Target, a DUF2007 domain-containing protein: MKYVVVFTGGWMEAQIVKGRLESVGIPALLKYEAIGKVYGLTVDGLGKVEILVPEDLKEQALEELKEDEG

Starting binder, a nanobody (VHH) of 118 residues: QVQLVESGGGLVQAGGSLRLSCAASGSTGILYLMGWYRQAPGKQRDFLAAINDGGSTYYADSVKGRFTISRDNAKNTAYLQMNSLKVEDTAVYYCAANENVRTLRLYWGQGTQVTVSS

Predicted starting complex, target first:
């Protein structure tokens, strides 16, 4: 199963995106969860975080993230 | 609309401790995610710690073991206990929160200054 990036942003924004995608049944991983512990949160916590989803669900995930407020 | 107000900042000597509070108002329920960032002048805003509505906590490596995040859902308040403070912890500390994953919005407080002197 191949994973692709659908979001890049701050740590808390990434957690919200992950929660949103999971709430509609889309598996979502933080970058360090997908590639192991290469850098984690980086040495100072400044790094951007990427959210990955299965390639087959990329378009569905991107569409879900466009609907921010109803 | 969620409003966040930080308190507990101030001047402290290196090695000392401070406890920050972030009181939330205007939400219709328990906030999905609450957390803390900090920003020193001329630097980017750094993630420090977060706690979700289930009580799971997350920490940046730079503060793990020294800072503890907690929340009181009855008061809609998050806390950051900061121990073993260092001069490099000097910054404005910001509370941030998301109400619900149905919205991707992150609300921010105005910040509280923490100054650590040697």
């Amino acid at each position: 199963m191949k994973y692709v990036v659908v979001f890049t942003g701050g740590w808390m924004e990434a957690q919200i995106v992950k929660g949103r995608l999971e709430s509609v049944g889309i598996p979502a991983l933080l970058k360090y969860e997908a590639i192991g512990k290469v850098y984690g949160l980086t040495v100072d916590g400044l790094g951007k975080v990427e959210i990955l989803v299965p390639e087959d669900l990329k378009e569905q995930a991107l569409e879900e993230l466009k609907e921010d407020e109803g | 609309q969620v409003q966040l107000v930080e308190s507990g900042g101030g001047l402290v000597q290196a090695g000392g401790s401070l406890r920050l509070s972030c009181a939330a108002s205007g939400s219709t329920g328990i906030l999905y995610l609450m957390g803390w960032y900090r920003q020193a002048p001329g630097k980017q805003r750094d993630f420090l710690a977060a706690i979700n509505d289930g009580g799971s906590t997350y920490y940046a490596d730079s503060v793990k073991g020294r800072f503890t995040i907690s929340r009181d859902n009855a008061k809609n308040t998050a806390y950051l206990q900061m121990n073993s403070l260092k001069v490099e912890d000097t910054a404005v500390y910001y509370c941030a929160a998301n109400e619900n994953v149905r919205t991707l919005r992150l609300y921010w407080g105005q910040g509280t200054q923490v100054t650590v002197s040697s």

The site centred on a helical stretch of the target carrying Trp11, Met12, Ile16, Val17 and Arg20, with Leu65 and Asp68 nearby. The binder's framework and CDR2 met the Trp11 end of this stretch, while CDR3 reached along it toward Arg20. Residues are numbered sequentially along each chain, not by an antibody scheme. Every structure and binding outcome here was computed rather than measured.

## Variant 1: positions 33, 104 and 105

The starting binder, as the current lead, received three replacements: leucine 33 to isoleucine in CDR1, and leucine 104 to glutamate and arginine 105 to serine in CDR3. Leu33 had rested on target Met12, Leu104 had nestled among target Ile16, Val17, Arg20, Leu65 and Asp68, and Arg105 had only grazed the surface.

The variant was predicted to weaken binding greatly, and no reliable bound structure emerged. A charge in the largely hydrophobic site around position 104 was a plausible cause, although that replacement was not tested alone.

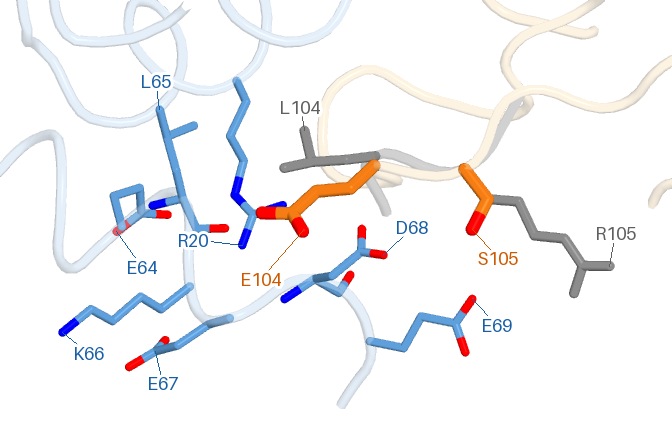
Leucine 104 to glutamate and arginine 105 to serine, overlaid on the earlier pose near target Arg20, Leu65 and Asp68, with old side chains gray, new ones orange and target residues blue. Here and below, any dashes link polar atoms that lie close in one sampled model; the text counts only contacts that most of the models share.

## Variant 2: position 98

The next replacement was asparagine 98 to aspartate, in CDR3, where Asn98 had lain against target Ile16.

This variant badly underperformed the current lead in silico and could not be placed on the target with confidence. Because the two side chains are nearly identical in shape, the likely problem was the cost of burying a negative charge beside a hydrophobic residue.

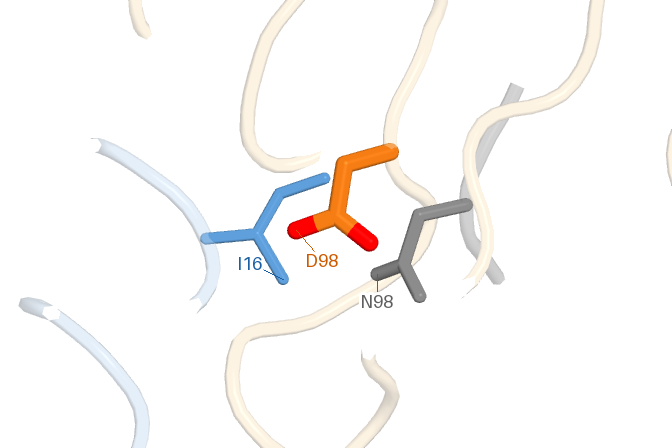
Asparagine 98 to aspartate, beside target Ile16.

## Variant 3: position 33

Changing leucine 33 to methionine altered a CDR1 contact with target Met12.

Predicted binding weakened sharply. Met33 still touched target Met12 and also reached Gln15, while binder Val101 lost its backbone hydrogen bond to target Arg20. These modest shifts did not readily explain so large a loss.

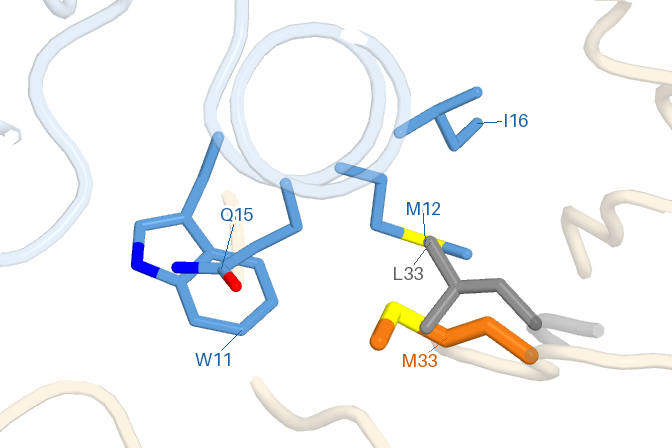
Leucine 33 to methionine, near target Met12 and Gln15.

## Variant 4: positions 50, 58 and 104

This variant combined alanine 50 to leucine, tyrosine 58 to glutamine and leucine 104 to tyrosine. Ala50 and Tyr58, both in CDR2, had contacted target Trp11, and Leu104 had occupied the hollow around target Val17.

It underperformed the current lead by a wide margin in silico. Leu50 met target Met12 and Gln15, and Gln58 hydrogen-bonded to target Tyr32, so neither retained Trp11. Tyr104 kept target Val17, Arg20 and Leu65 but lost Ile16 and Asp68. The extra bulk may have displaced the binder, though no single replacement could be blamed.

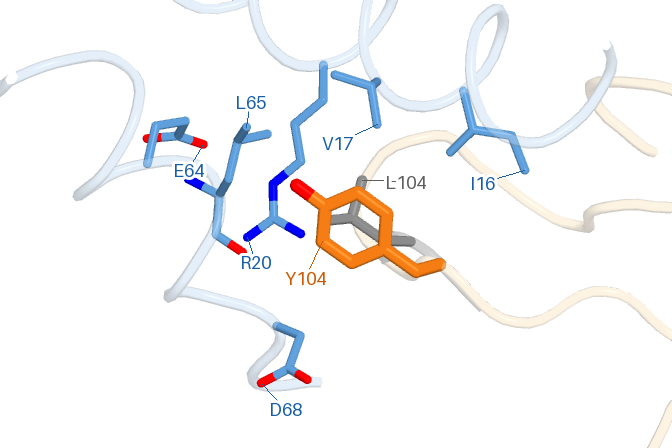
Leucine 104 to tyrosine, among target Val17, Arg20, Leu65 and Asp68.

## Variant 5: position 58

Here the only replacement was tyrosine 58 to glutamate, at the CDR2 contact with target Trp11.

The change was predicted to weaken binding. Glu58 still reached the tryptophan, but binder Ala50 no longer did. A flexible, charged side chain was probably a poorer partner for the flat indole than an aromatic ring had been.

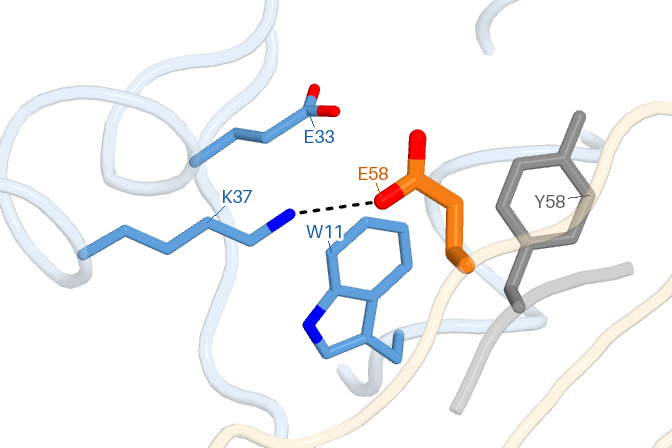
Tyrosine 58 to glutamate, with target Trp11, Glu33 and Lys37.

## Variant 6: positions 33, 98 and 105

Leucine 33 to histidine came with asparagine 98 to isoleucine and arginine 105 to lysine. Leu33 had touched target Met12, Asn98 had touched target Ile16, and Arg105 had sat at the rim.

The combination greatly underperformed in silico, yielding no dependable complex. Reshaping two side chains that faced the helix may have spoiled the fit, but there were no contacts to confirm this.

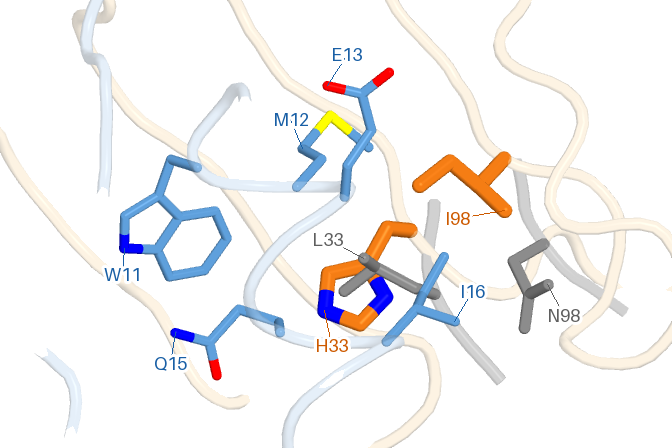
Leucine 33 to histidine and asparagine 98 to isoleucine, near target Met12 and Ile16.

## Variant 7: positions 32, 103 and 105

The replacements were tyrosine 32 to isoleucine in CDR1, with threonine 103 to serine and arginine 105 to tyrosine in CDR3. All three original residues had merely brushed the target, each near Ile16.

Binding was predicted to weaken markedly. Ile32 made no stable contact, and Ser103 and Tyr105 remained marginal. Binder Tyr37 gained a hydrogen bond to target Glu13, but binder Val101 lost its hold on target Gly19 and Arg20. Peripheral residues may therefore have helped to position the loops.

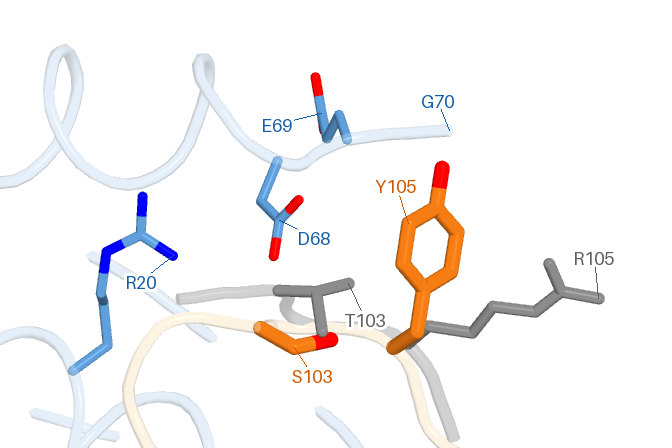
Threonine 103 to serine and arginine 105 to tyrosine, near target Arg20, Asp68 and Glu69.

## Variant 8: position 105

Arginine 105 to lysine was then tried alone. Arg105 had made glancing contact with target Ile16, Asp68 and Glu69.

Predicted binding was essentially unchanged, and the starting binder remained the current lead. Lys105 kept the positive charge and skimmed only target Ile16. This tolerance suggested that the loss in variant 6 arose from position 33, position 98 or both.

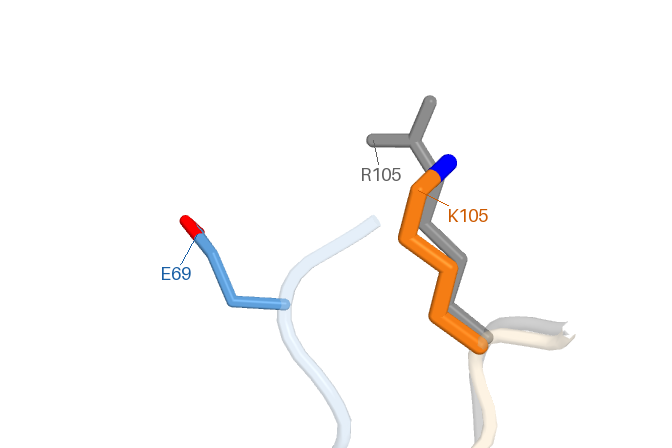
Arginine 105 to lysine, beside target Glu69.

## Variant 9: positions 33, 101 and 104

This variant joined leucine 33 to arginine with valine 101 to tyrosine and leucine 104 to isoleucine. Leu33 had contacted target Met12, Val101 in CDR3 had lain against target Gly19 and Arg20, and Leu104 had sat between target Val17 and Leu65.

It outperformed the starting binder in silico and became the current lead, carrying all three replacements forward. Arg33 preserved the Met12 contact, presumably through its aliphatic stem, while Tyr101 hardly engaged the target. Ile104 exchanged target Arg20 and Leu65 for Phe7 and Glu13, keeping its backbone hydrogen bond to Asp68. Binder Asn98 gained a hydrogen bond to the backbone of target Met12, and binder Tyr32 settled on target Ile16. Isoleucine's different branching may have seated CDR3 better, but the gain could only be credited to the set.

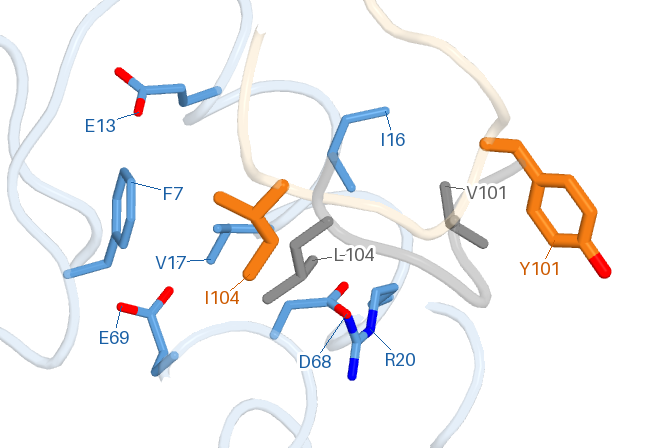
Leucine 104 to isoleucine and valine 101 to tyrosine, with target Phe7, Glu13, Val17 and Arg20.

## Variant 10: positions 101, 104 and 106

Three CDR3 replacements followed: tyrosine 101 to phenylalanine, isoleucine 104 to threonine and leucine 106 to isoleucine. Tyr101 had been peripheral, Ile104 had pressed against target Phe7 and Val17, and Leu106 had covered target Met12 and Glu13.

The variant was predicted to weaken binding severely and gave no trustworthy arrangement. Threonine, smaller and more polar than isoleucine, may have filled the hydrophobic site poorly, although the other replacements could also have contributed.

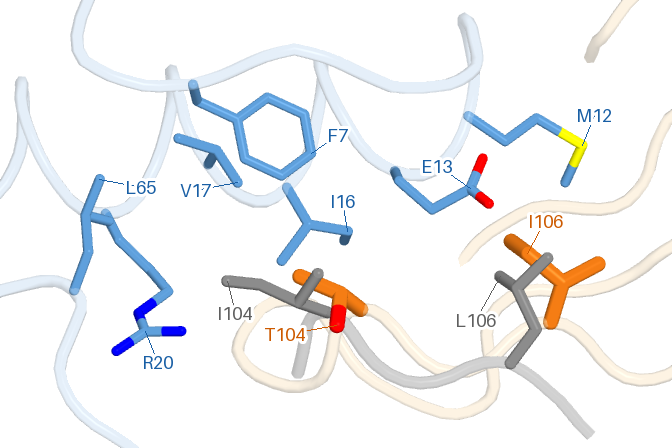
Isoleucine 104 to threonine and leucine 106 to isoleucine, near target Phe7, Met12, Glu13 and Val17.

## Variant 11: position 58

In CDR2, tyrosine 58 to histidine changed the ring that had rested against target Trp11.

This replacement was predicted to strengthen binding and was kept in the current lead from then on. His58 preserved the packing and added a hydrogen bond to the tryptophan. Elsewhere, binder Phe47 reached target Leu46, binder Ser62 met target Asp44, and binder Arg102 bonded to the backbone of target Glu69, although binder Ile104 lost target Ile16. Histidine probably suited the site by combining a compact, flat ring with a well-placed polar atom.

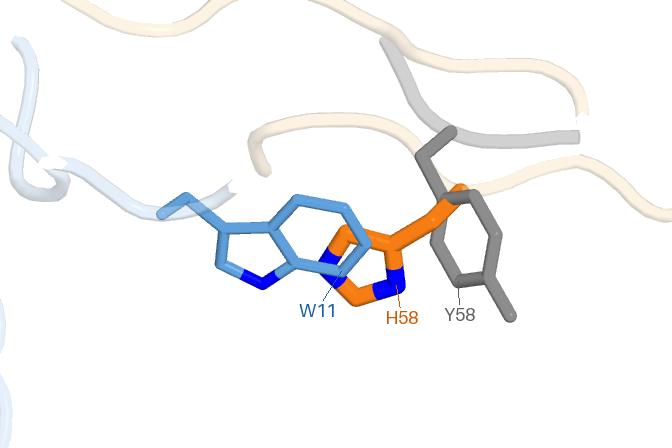
Tyrosine 58 to histidine, beside target Trp11.

## Variant 12: position 102

The next replacement was arginine 102 to histidine, in CDR3. Arg102 had formed a salt bridge with target Glu64 and a hydrogen bond to the Glu69 backbone. It had also lain against target Arg20, despite their like charges, and bonded to it through its own backbone.

The variant underperformed the current lead in silico. His102 kept both interactions with Arg20 but engaged neither glutamate, and the hydrogen bond between the backbones of binder Ile104 and target Asp68 disappeared. Histidine apparently lacked the necessary reach and charge.

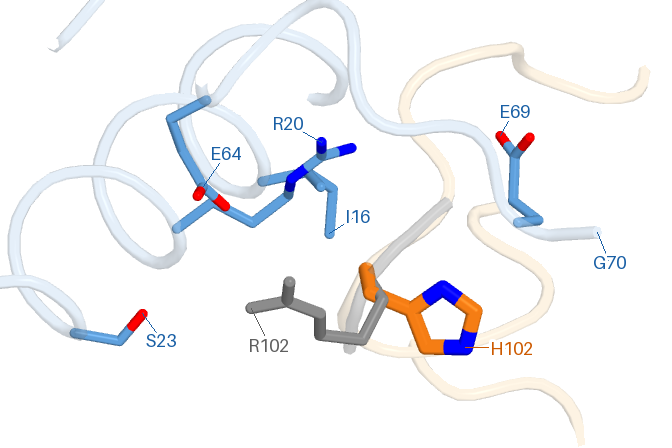
Arginine 102 to histidine, with target Arg20, Glu64 and Glu69.

## Variant 13: position 102

Arginine 102 to glutamine put a neutral amide where Arg102 had linked target Arg20, Glu64 and Glu69.

Predicted binding weakened. Gln102 retained only the backbone hydrogen bond to Arg20, and binder Ile104 lost its hydrogen bonding to target Asp68. Any relief of repulsion from Arg20 seemed too small to repay the lost interactions.

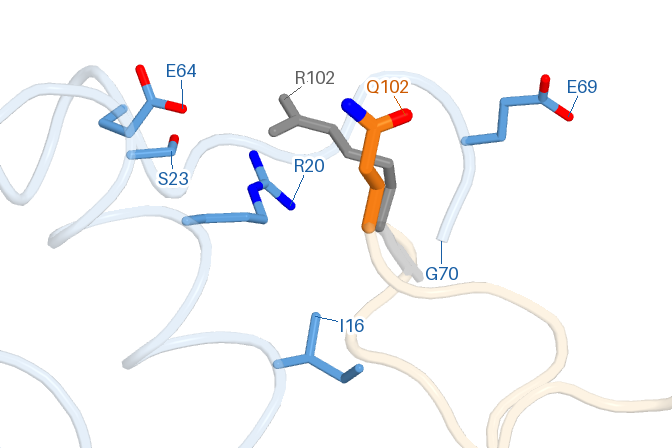
Arginine 102 to glutamine, with target Arg20, Glu64 and Glu69.

## Variant 14: positions 58, 96 and 101

Histidine 58 to phenylalanine was combined with alanine 96 to phenylalanine and tyrosine 101 to phenylalanine. His58 had bonded to target Trp11, Ala96 in CDR3 had abutted target Met12, and Tyr101 had grazed target Ile16 and Arg20.

The variant underperformed heavily in silico, with no convincing binding mode. Phe58 could not supply histidine's hydrogen bond, and Phe96 may have crowded target Met12, but their effects could not be separated.

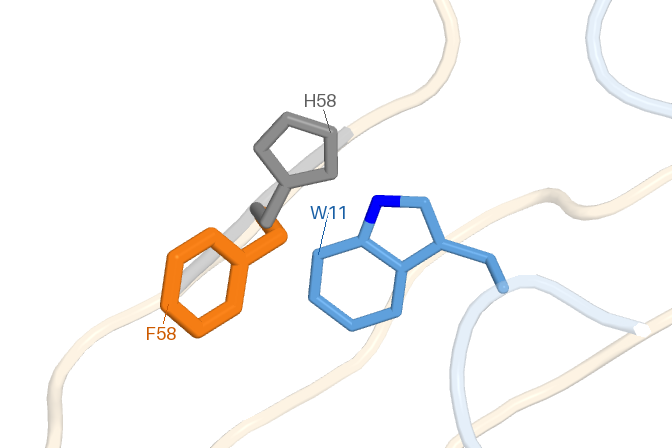
Histidine 58 to phenylalanine, overlaid on the earlier pose beside target Trp11.

## Variant 15: positions 58, 102 and 103

This variant carried histidine 58 to tyrosine, arginine 102 to leucine and threonine 103 to valine. His58 had engaged target Trp11, Arg102 had paired with target Glu64, and Thr103 had leaned on target Glu69.

Together they were predicted to weaken binding substantially, leaving the binder's placement uncertain. Undoing the histidine gain while putting hydrophobic side chains beside an acidic patch was a likely explanation.

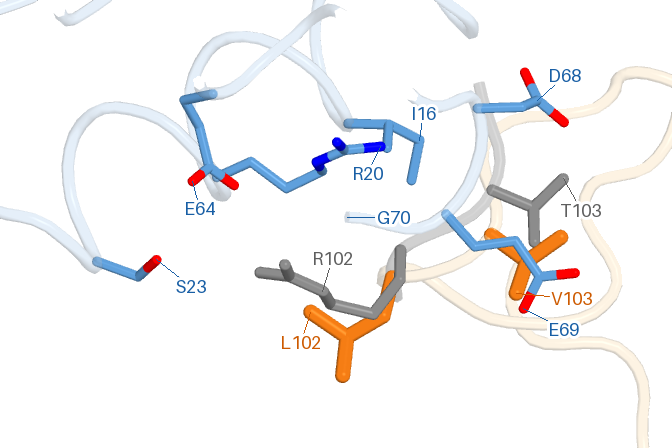
Arginine 102 to leucine and threonine 103 to valine, overlaid on the earlier pose near target Arg20, Glu64 and Glu69.

## Variant 16: position 102

Arginine 102 to aspartate reversed the charge of the residue that had contacted target Arg20, Glu64 and Glu69.

It underperformed the current lead drastically in silico, and no credible complex was obtained. Although aspartate might have paired with Arg20, repulsion from the target's acidic residues probably dominated. That reading fitted the milder losses with histidine and glutamine.

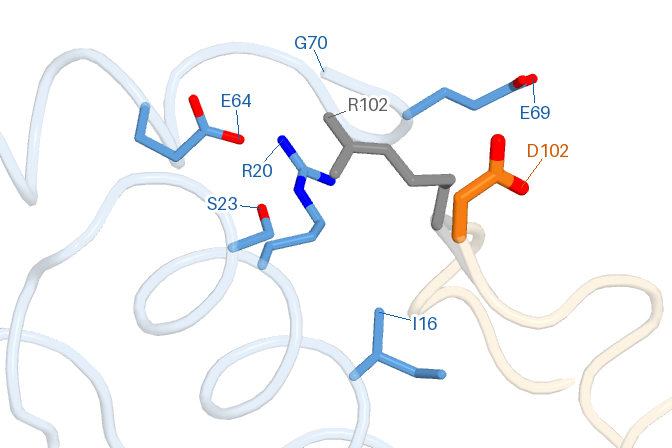
Arginine 102 to aspartate, overlaid on the earlier pose near target Arg20, Glu64 and Glu69.

## The resulting design

The best design was variant 11, which far outperformed the starting binder in silico and had a confidently predicted interface. It carried leucine 33 to arginine, tyrosine 58 to histidine, valine 101 to tyrosine and leucine 104 to isoleucine.

Final sequence: QVQLVESGGGLVQAGGSLRLSCAASGSTGILYRMGWYRQAPGKQRDFLAAINDGGSTHYADSVKGRFTISRDNAKNTAYLQMNSLKVEDTAVYYCAANENYRTIRLYWGQGTQVTVSS

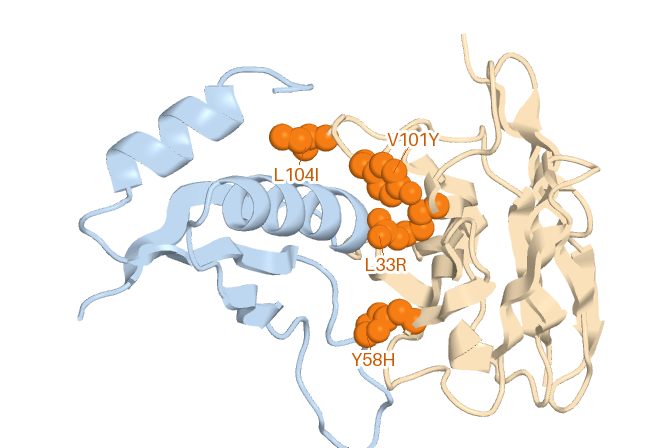
The whole final complex, with the target pale blue, the binder pale orange and side chains that differ from the start as orange spheres.

Against this target, the predictions favored a binder that enclosed target Trp11 and Met12. At binder position 58, they preferred a ring able to both pack and hydrogen-bond, with histidine the best tried. The binder's aromatic Tyr37 and Phe47, small Ala50 and Ala96, neutral Asn98, long Arg33 and hydrophobic Leu106 completed that enclosure, while its framework Arg38 and Ser62 bonded to target Asp44.

In CDR3, the predictions favored a branched aliphatic residue at 104, against target Val17, and a long, positive arginine at 102, reaching target Glu64. Position 105 accepted either arginine or lysine. They disfavored acidic residues at 58, 98 and 102, shorter neutral residues at 102, and methionine at 33. Added bulk at 50 or 96 and polar or aromatic residues at 104 also looked unfavorable, though that evidence came only from combined replacements.